Refining a minibinder against a HEPN AbiU2-like protein

The target is a HEPN AbiU2-like domain-containing protein from Paenibacillus sp. CFBP13512. Its site is a largely helical surface of mixed hydrophobic and polar side chains, bordered by a loop.

Target sequence: MDQLFSEIRYAHDKFFVYTYLYNRFVDFPQTQEISSSFFAISMDSLQNDAIIRTAKLFDKGHKSYGTLYKLLNLMEAHLDQFGIVKDEVKDKLASHKIYYQNQEVLINNLLIWRDKHFAHPDKKYFLDKNRINLAEHAPMLVGDLPKLLKTSVEILNFYSYKLFEITYFFKDFQIEHDVDKLFMVFNQHLENN

The starting minibinder has 63 residues: MKKEEAEALVKALYSKYGFFKIEVDEELLLKKAAEVLEEFGGISEEKLLFMSIRVTKKLREAQ

This is the structural model for those sequences.
């Protein structure tokens, strides 16, 4: 369970940092001049890694471990280990499977983004003058990934708490403070120059 | 010509991060994309992220 949470957390944190930086540059567009090449490369890397890591959580390959599908299959195979709460767990397991079935379009779009945009980005991305429009073929909203990851931790926490009395949390406010301090320094620099 | 370039910018922005498509009037999006295209002097891979940021700011200002 710890390893699966770590993978979910890494994807979430990288997407959070991307989104937080993005919105800070929207609020203070003059700051884009300070280190534009550095942030363009770094933020692109954060977004790409968040998408790739989130897609990995839903990979259905038989050699894939630490996926959310494998978690649910493992819980189903070992229902008897829950003892007196077995019937509650069986009902929750069914509802969790239905949740991911309802996310099928989003998950398929996420896998398309991984396969088409990031697996072969240098050839198609740089050589296709008409540009491939993933947004038309595999639309995703900005809120879709954080919501999927947050719900996946809630699902993980249900089983982790029933088995081990362990509950995992995302919250780390240090990143927000670090970015806020960074933009304060950027704005002070622009005011002095 | 300007409309075709703005449509290409919108497609390029969506390939980076598909957050504009559902919560935004497409005519307004194309109008703001055309403004940003003129400000940046064309589509550039190195500047695409910051072109996206500028479009987002213009959309927020129009609300």
């Amino acid at each position: 369970m710890d390893q699966l949470f770590s993978e979910i957390r890494y994807a979430h944190d990288k997407f959070f940092v991307y989104t937080y930086l993005y919105n800070r540059f929207v609020d203070f567009p003059q700051t884009q001049e300070i280190s534009s090449s550095f942030f363009a490369i770094s933020m692109d890397s954060l977004q790409n890694d968040a998408i790739i890591r989130t897609a990995k959580l839903f990979d259905k390959g038989h050699k894939s471990y630490g996926t959310l599908y494998k978690l649910l299959n493992l819980m189903e195979a070992h229902l008897d280990q829950f003892g007196i709460v077995k019937d509650e767990v069986k009902d929750k397991l069914a509802s969790h499977k239905i949740y991911y079935q309802n996310q099928e379009v989003l998950i398929n779009n996420l896998l398309i983004w991984r396969d088409k945009h990031f697996a072969h980005p240098d050839k198609k991305y740089f050589l296709d003058k008409n540009r491939i429009n993933l947004a038309e073929h595999a639309p995703m909203l900005v809120g879709d990934l954080p919501k999927l990851l947050k719900t996946s931790v809630e699902i993980l926490n249900f089983y982790s708490y029933k088995l081990f009395e362990i509950t995992y949390f995302f919250k780390d406010f240090q990143i927000e403070h670090d970015v806020d301090k960074l933009f304060m320094v950027f704005n002070q620099h622009l005011e002095n120059n | 010509m300007k409309k075709e370039e703005a449509e290409a910018l919108v497609k390029a922005l969506y390939s980076k991060y598909g957050f504009f498509k559902i919560e935004v009037d497409e005519e307004l999006l194309l109008k703001k994309a055309a403004e940003v295209l003129e400000e940046f002097g064309g589509i550039s891979e190195e500047k695409l992220l910051f072109m996206s940021i500028r479009v987002t700011k213009k959309l927020r200002e129009a609300q």

All structures and binding effects described here, however plausible, are computed rather than measured.

At the start, the binder's third helix lays Leu49, Phe50 and Ile53 against a target patch that includes Tyr22, Phe25 and Ala40, while binder Ser52 and Thr56 hydrogen-bond to that tyrosine. Each variant adds two mutations to the best design so far, so the outcome belongs to the pair.

With Y14G+F20M, the binder likely ranks above the starting design in predicted binding. In its first helix, Tyr14 rested against target Ala135, whereas glycine forms a backbone-to-backbone hydrogen bond there, perhaps because losing the ring lets the chains approach. Binder Phe20 had no lasting contact, but Met20 reaches target Tyr18, Thr19, Tyr22 and Val142, and binder Phe19 settles against target Phe15, Ile51 and Trp113. Both mutations are kept.

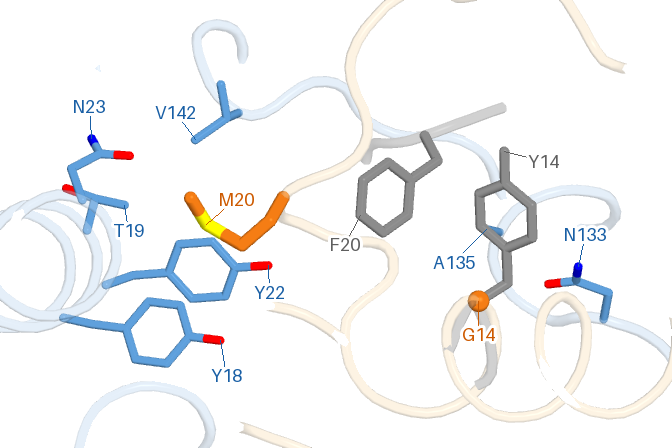
Y14G+F20M near target Tyr22, Ala135 and Val142, with the old binder laid onto the new pose, old side chains gray, new ones orange and target residues blue. Only one of the repeated predictions is pictured each time, with dashes for its possible hydrogen bonds; the text follows the consensus of the predictions, so the two can differ.

For K11V+F19R, predicted binding deteriorates sharply relative to the best design so far, and no reliable pose emerges. Binder Lys11 only grazed the target, but Phe19 sat among target Phe15, Ile51, Trp113 and Met140. Placing a charge in that hydrophobic pocket is the likelier problem.

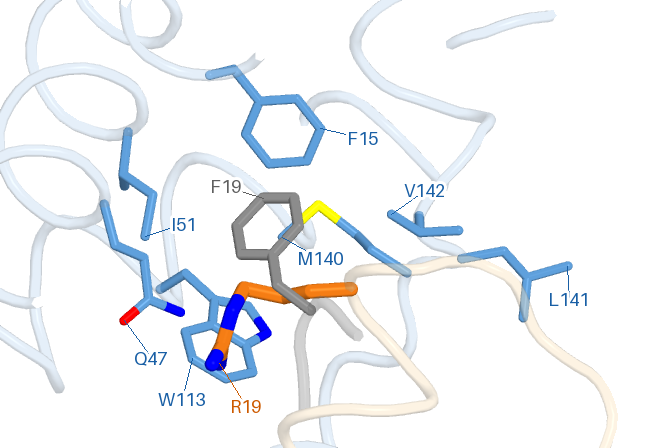
F19R laid onto the earlier pose, near target Phe15, Trp113 and Met140.

The binder carrying K21F+K57R is predicted to outperform the best design so far. In the third helix, Arg57 keeps lysine's packing against target Val26 and Pro29 and adds hydrogen bonds to the backbone of Val26 and Asp27, as suits a guanidinium group. The binder's loop position 21 only brushes the target before and after, so those bonds plausibly explain the gain. Both mutations carry forward.

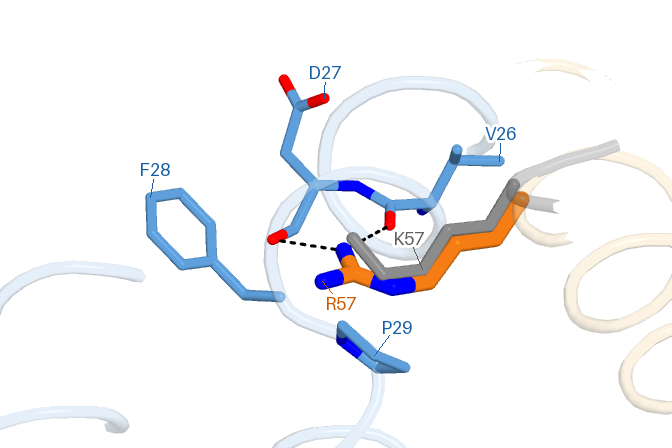
K57R beside target Val26, Asp27 and Pro29.

Taken as a pair, K16V+R57I appears to disfavor modelled binding strongly. In the first helix, Val16 trades lysine's salt bridge with target Asp44 for packing against His117 and Tyr125, and binder Tyr17 also loses its bond to Asp44. Binder Ile57 retains the packing but cannot make arginine's hydrogen bonds. A new salt bridge from binder Arg60 to target Asp27 apparently fails to compensate.

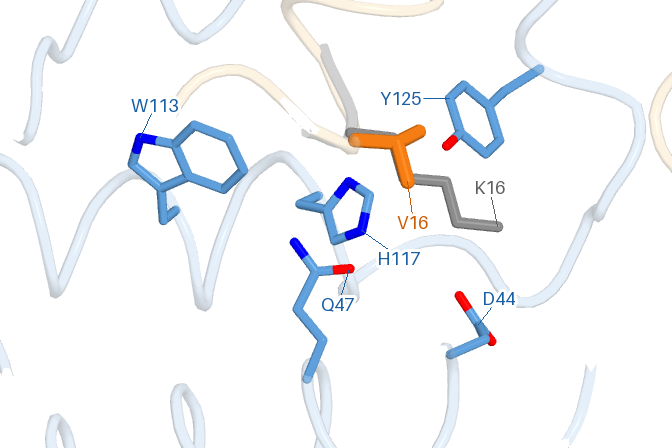
K16V near target Asp44, His117 and Tyr125.

K16E+R57L pushes predicted binding downward. Binder Glu16 gives up target Asp44 but finds a salt bridge with Lys116 and a hydrogen bond with Tyr125, while binder Leu57 preserves only the packing. The replacement polar contacts may be why the loss is smaller than in the previous variant.

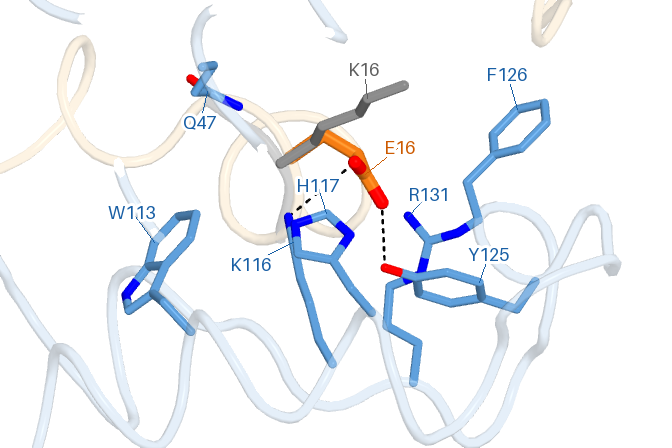
K16E near target Lys116 and Tyr125.

In computed binding, the S52V+I53W variant is severely impaired, and its placement is uncertain. Valine removes the hydroxyl through which binder Ser52 bonded to target Tyr22. Tryptophan adds bulk where binder Ile53 fitted against target Tyr22, Phe25 and Val26. Either change could unsettle the third helix's fit.

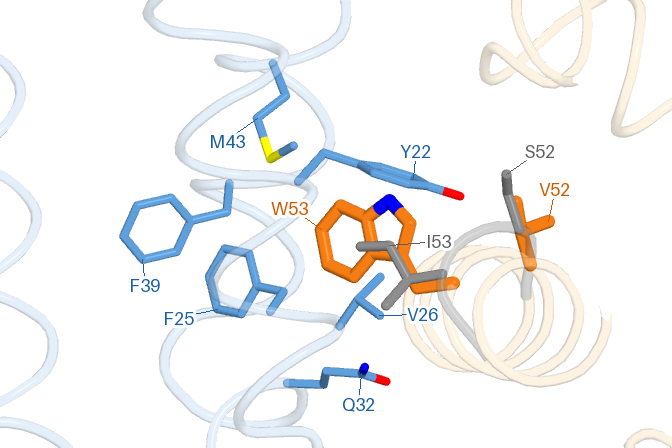
S52V+I53W beside target Tyr22, Phe25 and Val26.

With I22T+T56I, the binder is expected to fall far below the best design so far. The binder's loop residue Ile22 lay against target Pro139 and Leu141, and threonine offers them less hydrophobic surface. Isoleucine at binder position 56 cannot supply threonine's hydrogen bond to target Tyr22. With no trustworthy pose, these explanations rest on the old contacts alone.

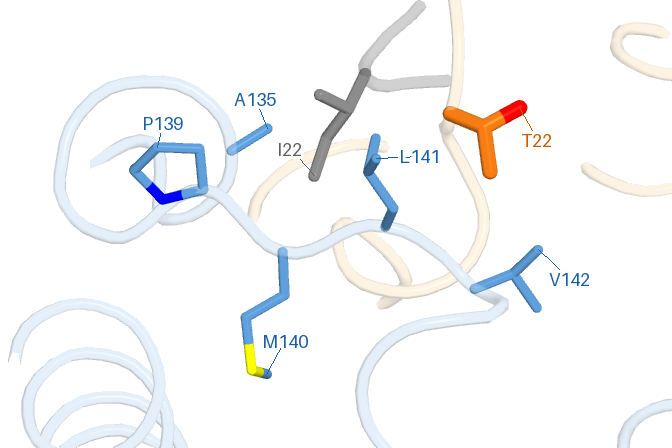
I22T laid onto the earlier pose, near target Pro139 and Leu141.

For I53W+R54E, modelled binding deteriorates. Binder Trp53 keeps isoleucine's partners and also reaches target Gln32 and Met43, but binder Leu49 loses target Met43 and binder Phe50 loses target Phe25. The large ring seems to displace its neighbors. Binder Arg54 had only a glancing contact, and glutamate makes no stable one.

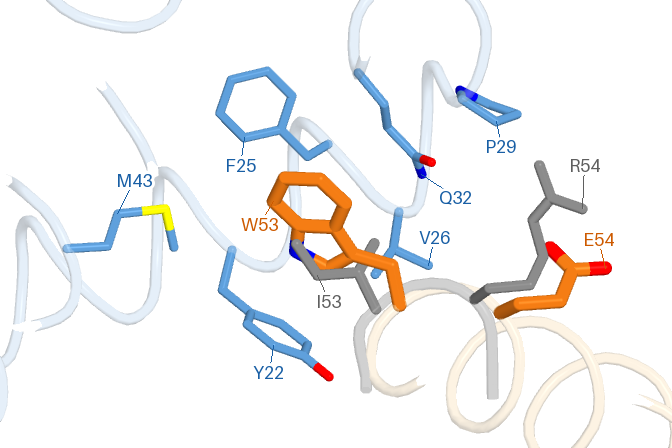
I53W+R54E near target Phe25, Gln32 and Met43.

The binder carrying L49Q+F50Y is predicted to underperform the best design so far. Its Gln49 gains a hydrogen bond to target Tyr18 but gives up leucine's packing against Tyr22 and Ala40. Binder Tyr50 bonds to the backbone of target Ser36 but leaves Phe25. On this patch, added hydrogen bonds seem a poor exchange for hydrophobic contact.

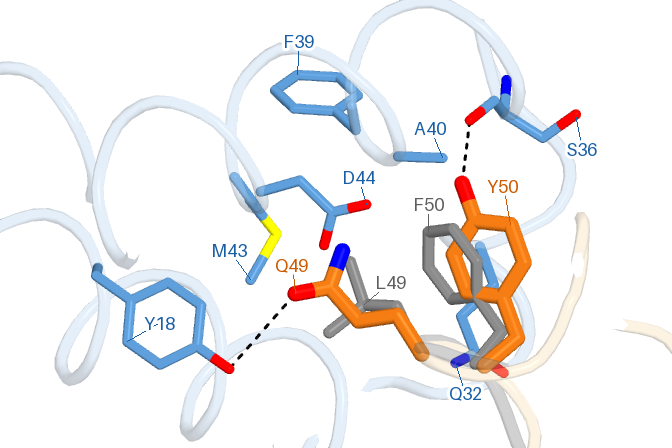
L49Q+F50Y near target Tyr18, Ser36 and Ala40.

Taken together, K16R+F50K appears neutral for predicted binding. Binder Arg16 preserves the salt bridge with target Asp44 and adds contact with Phe118, although binder Tyr17 loses its bond to Asp44. Binder Lys50 swaps packing against target Phe25 and Ser36 for a salt bridge with Glu33. Gains and losses may cancel, and neither mutation is kept.

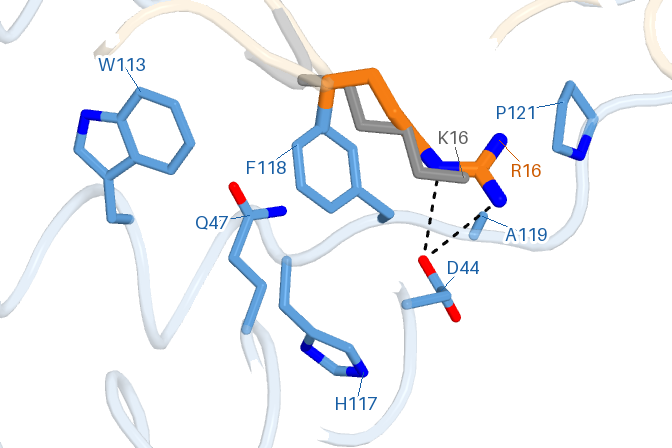
K16R near target Asp44, Gln47 and Phe118.

G14M+L49A moves expected binding downward. Binder Met14 retains the backbone bond to target Ala135 and adds packing there. Binder Ala49 still touches target Ala40 but is too short to reach Tyr22 and Met43, which makes the missing leucine the more probable cause.

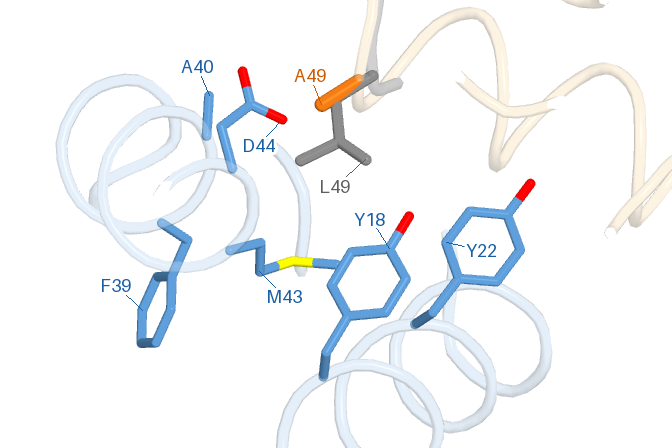
L49A near target Tyr22, Ala40 and Met43.

In predicted binding, the S15D+M20V variant is greatly impaired. Binder Ser15 had bonded to the backbone of target Ile132, and binder Met20 had rested on target Tyr22 and Val142. Neither replacement holds a contact, perhaps because aspartate cannot donate that bond and valine lacks the reach. The binder also shifts, and its Phe19 parts from target Trp113.

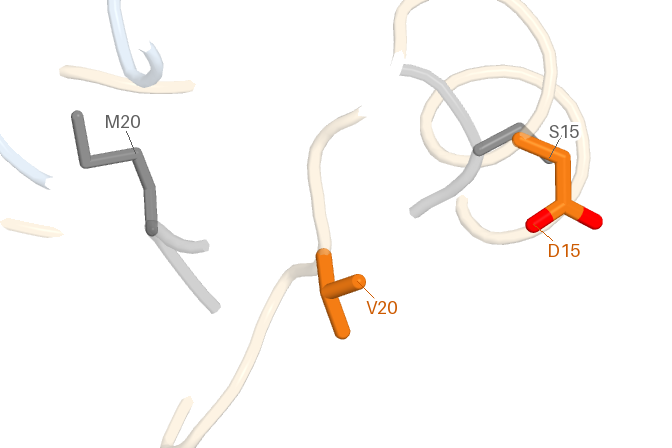
S15D+M20V, with the old binder laid onto the new pose and no target residue near enough to draw.

With F19L+M20F, the binder likely ranks above the best design so far in modelled binding. Its smaller Leu19 keeps target Phe15, Trp113 and Met140 while releasing Ile51 and Val142. Binder Phe20, the original residue, now covers target Tyr18 as well as Tyr22 and Val142. Elsewhere, binder Gly14 bonds to the backbone of target Leu134, and target Arg131 gains packing from binder Ala12 and a salt bridge from Glu45. The pair may seat the first helix better, and both mutations are kept.

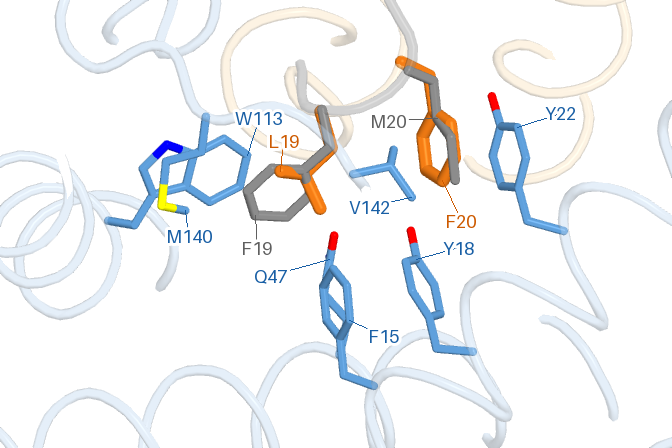
F19L+M20F among target Phe15, Tyr18, Tyr22 and Trp113.

For R54K+R60E, computed binding deteriorates relative to this new best design. Binder Lys54 drops the hydrogen bond that arginine now makes to target Gln32. Binder Glu60 loses arginine's bond to target Asn23 and its packing against Val26, and it brings a negative charge near target Asp27, where repulsion is likely.

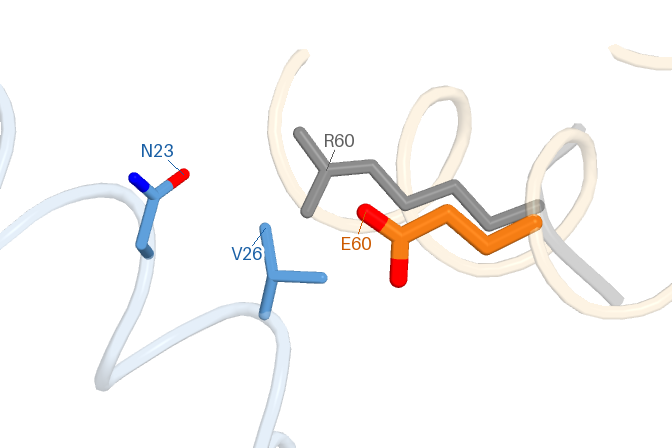
R60E near target Asn23 and Val26.

The binder carrying G14T+S15F is expected to underperform the best design so far. Its Thr14 bonds to target Asn133, and its Phe15 lies against target Lys116, Arg131 and Leu134. However, the bonds to the target backbone at Leu134 and Ile132 disappear, as does binder Glu45's salt bridge. Close approach to this stretch may matter more than added surface.

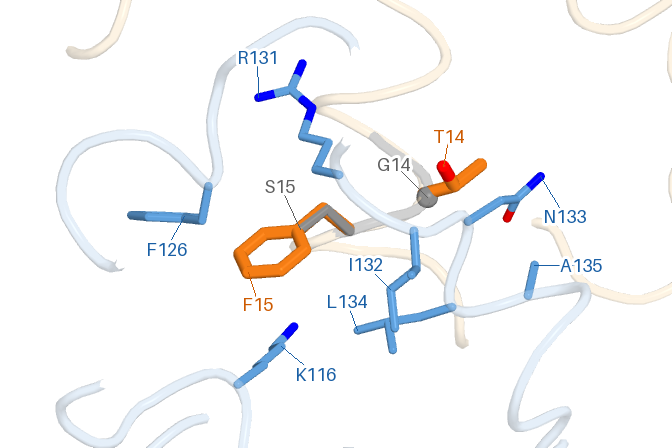
G14T+S15F near target Arg131, Ile132, Asn133 and Leu134.

As a pair, S15G+I53F appears to disfavor predicted binding heavily. Binder Gly15 has no hydroxyl for target Ile132, though its backbone bonds to target His117. Binder Phe53 spreads toward target Gln32 and Met43, while binder Phe50 loses target Phe25, suggesting the same crowding as with tryptophan. Binder Tyr17 and Arg60 also let go of target Asp44 and Val26, respectively.

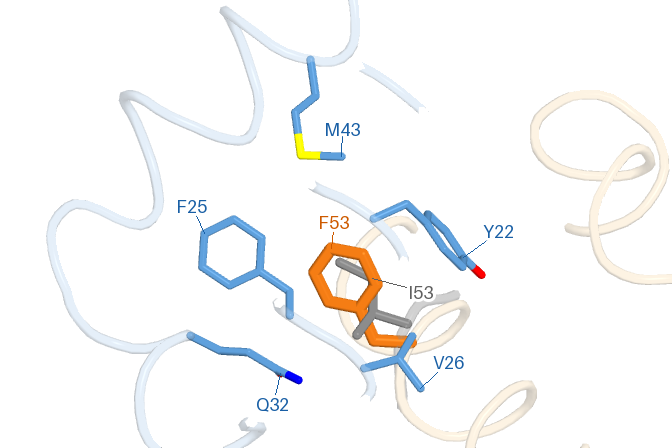
I53F near target Phe25, Gln32 and Met43.

The best design overall is the one produced by F19L+M20F, which has a confidently modelled interface and is predicted to bind far better than the start. Because position 20 has returned to phenylalanine, its net mutations are Y14G+F19L+K21F+K57R.

Final sequence: MKKEEAEALVKALGSKYGLFFIEVDEELLLKKAAEVLEEFGGISEEKLLFMSIRVTRKLREAQ

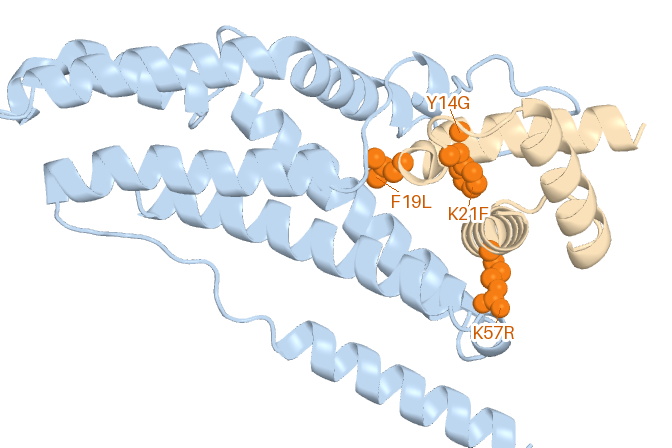
The whole final complex, with the target pale blue, the binder pale orange and side chains that differ from the start as orange spheres.

The predictions favor a binder that engages this target with both its first and third helices. In the first, they favor glycine at 14 and serine at 15 against the target backbone, a positive side chain at 16 for target Asp44, and hydrophobic leucine and phenylalanine at 19 and 20, followed by Ile22 in the loop. In the third, they favor medium-sized aliphatic residues at 49 and 53, hydroxyls at 52 and 56 for target Tyr22, and arginines at 57 and 60 to donate hydrogen bonds around target Asn23, Val26 and Asp27.

With the caution that every mutation comes paired with another, the predictions argue against a charge at binder position 19, a short residue at 20, a small or polar one at 49, an aromatic ring at 53, a purely hydrophobic one at 57 and an acid at 60. New contacts seldom appear to pay when they displace these established ones.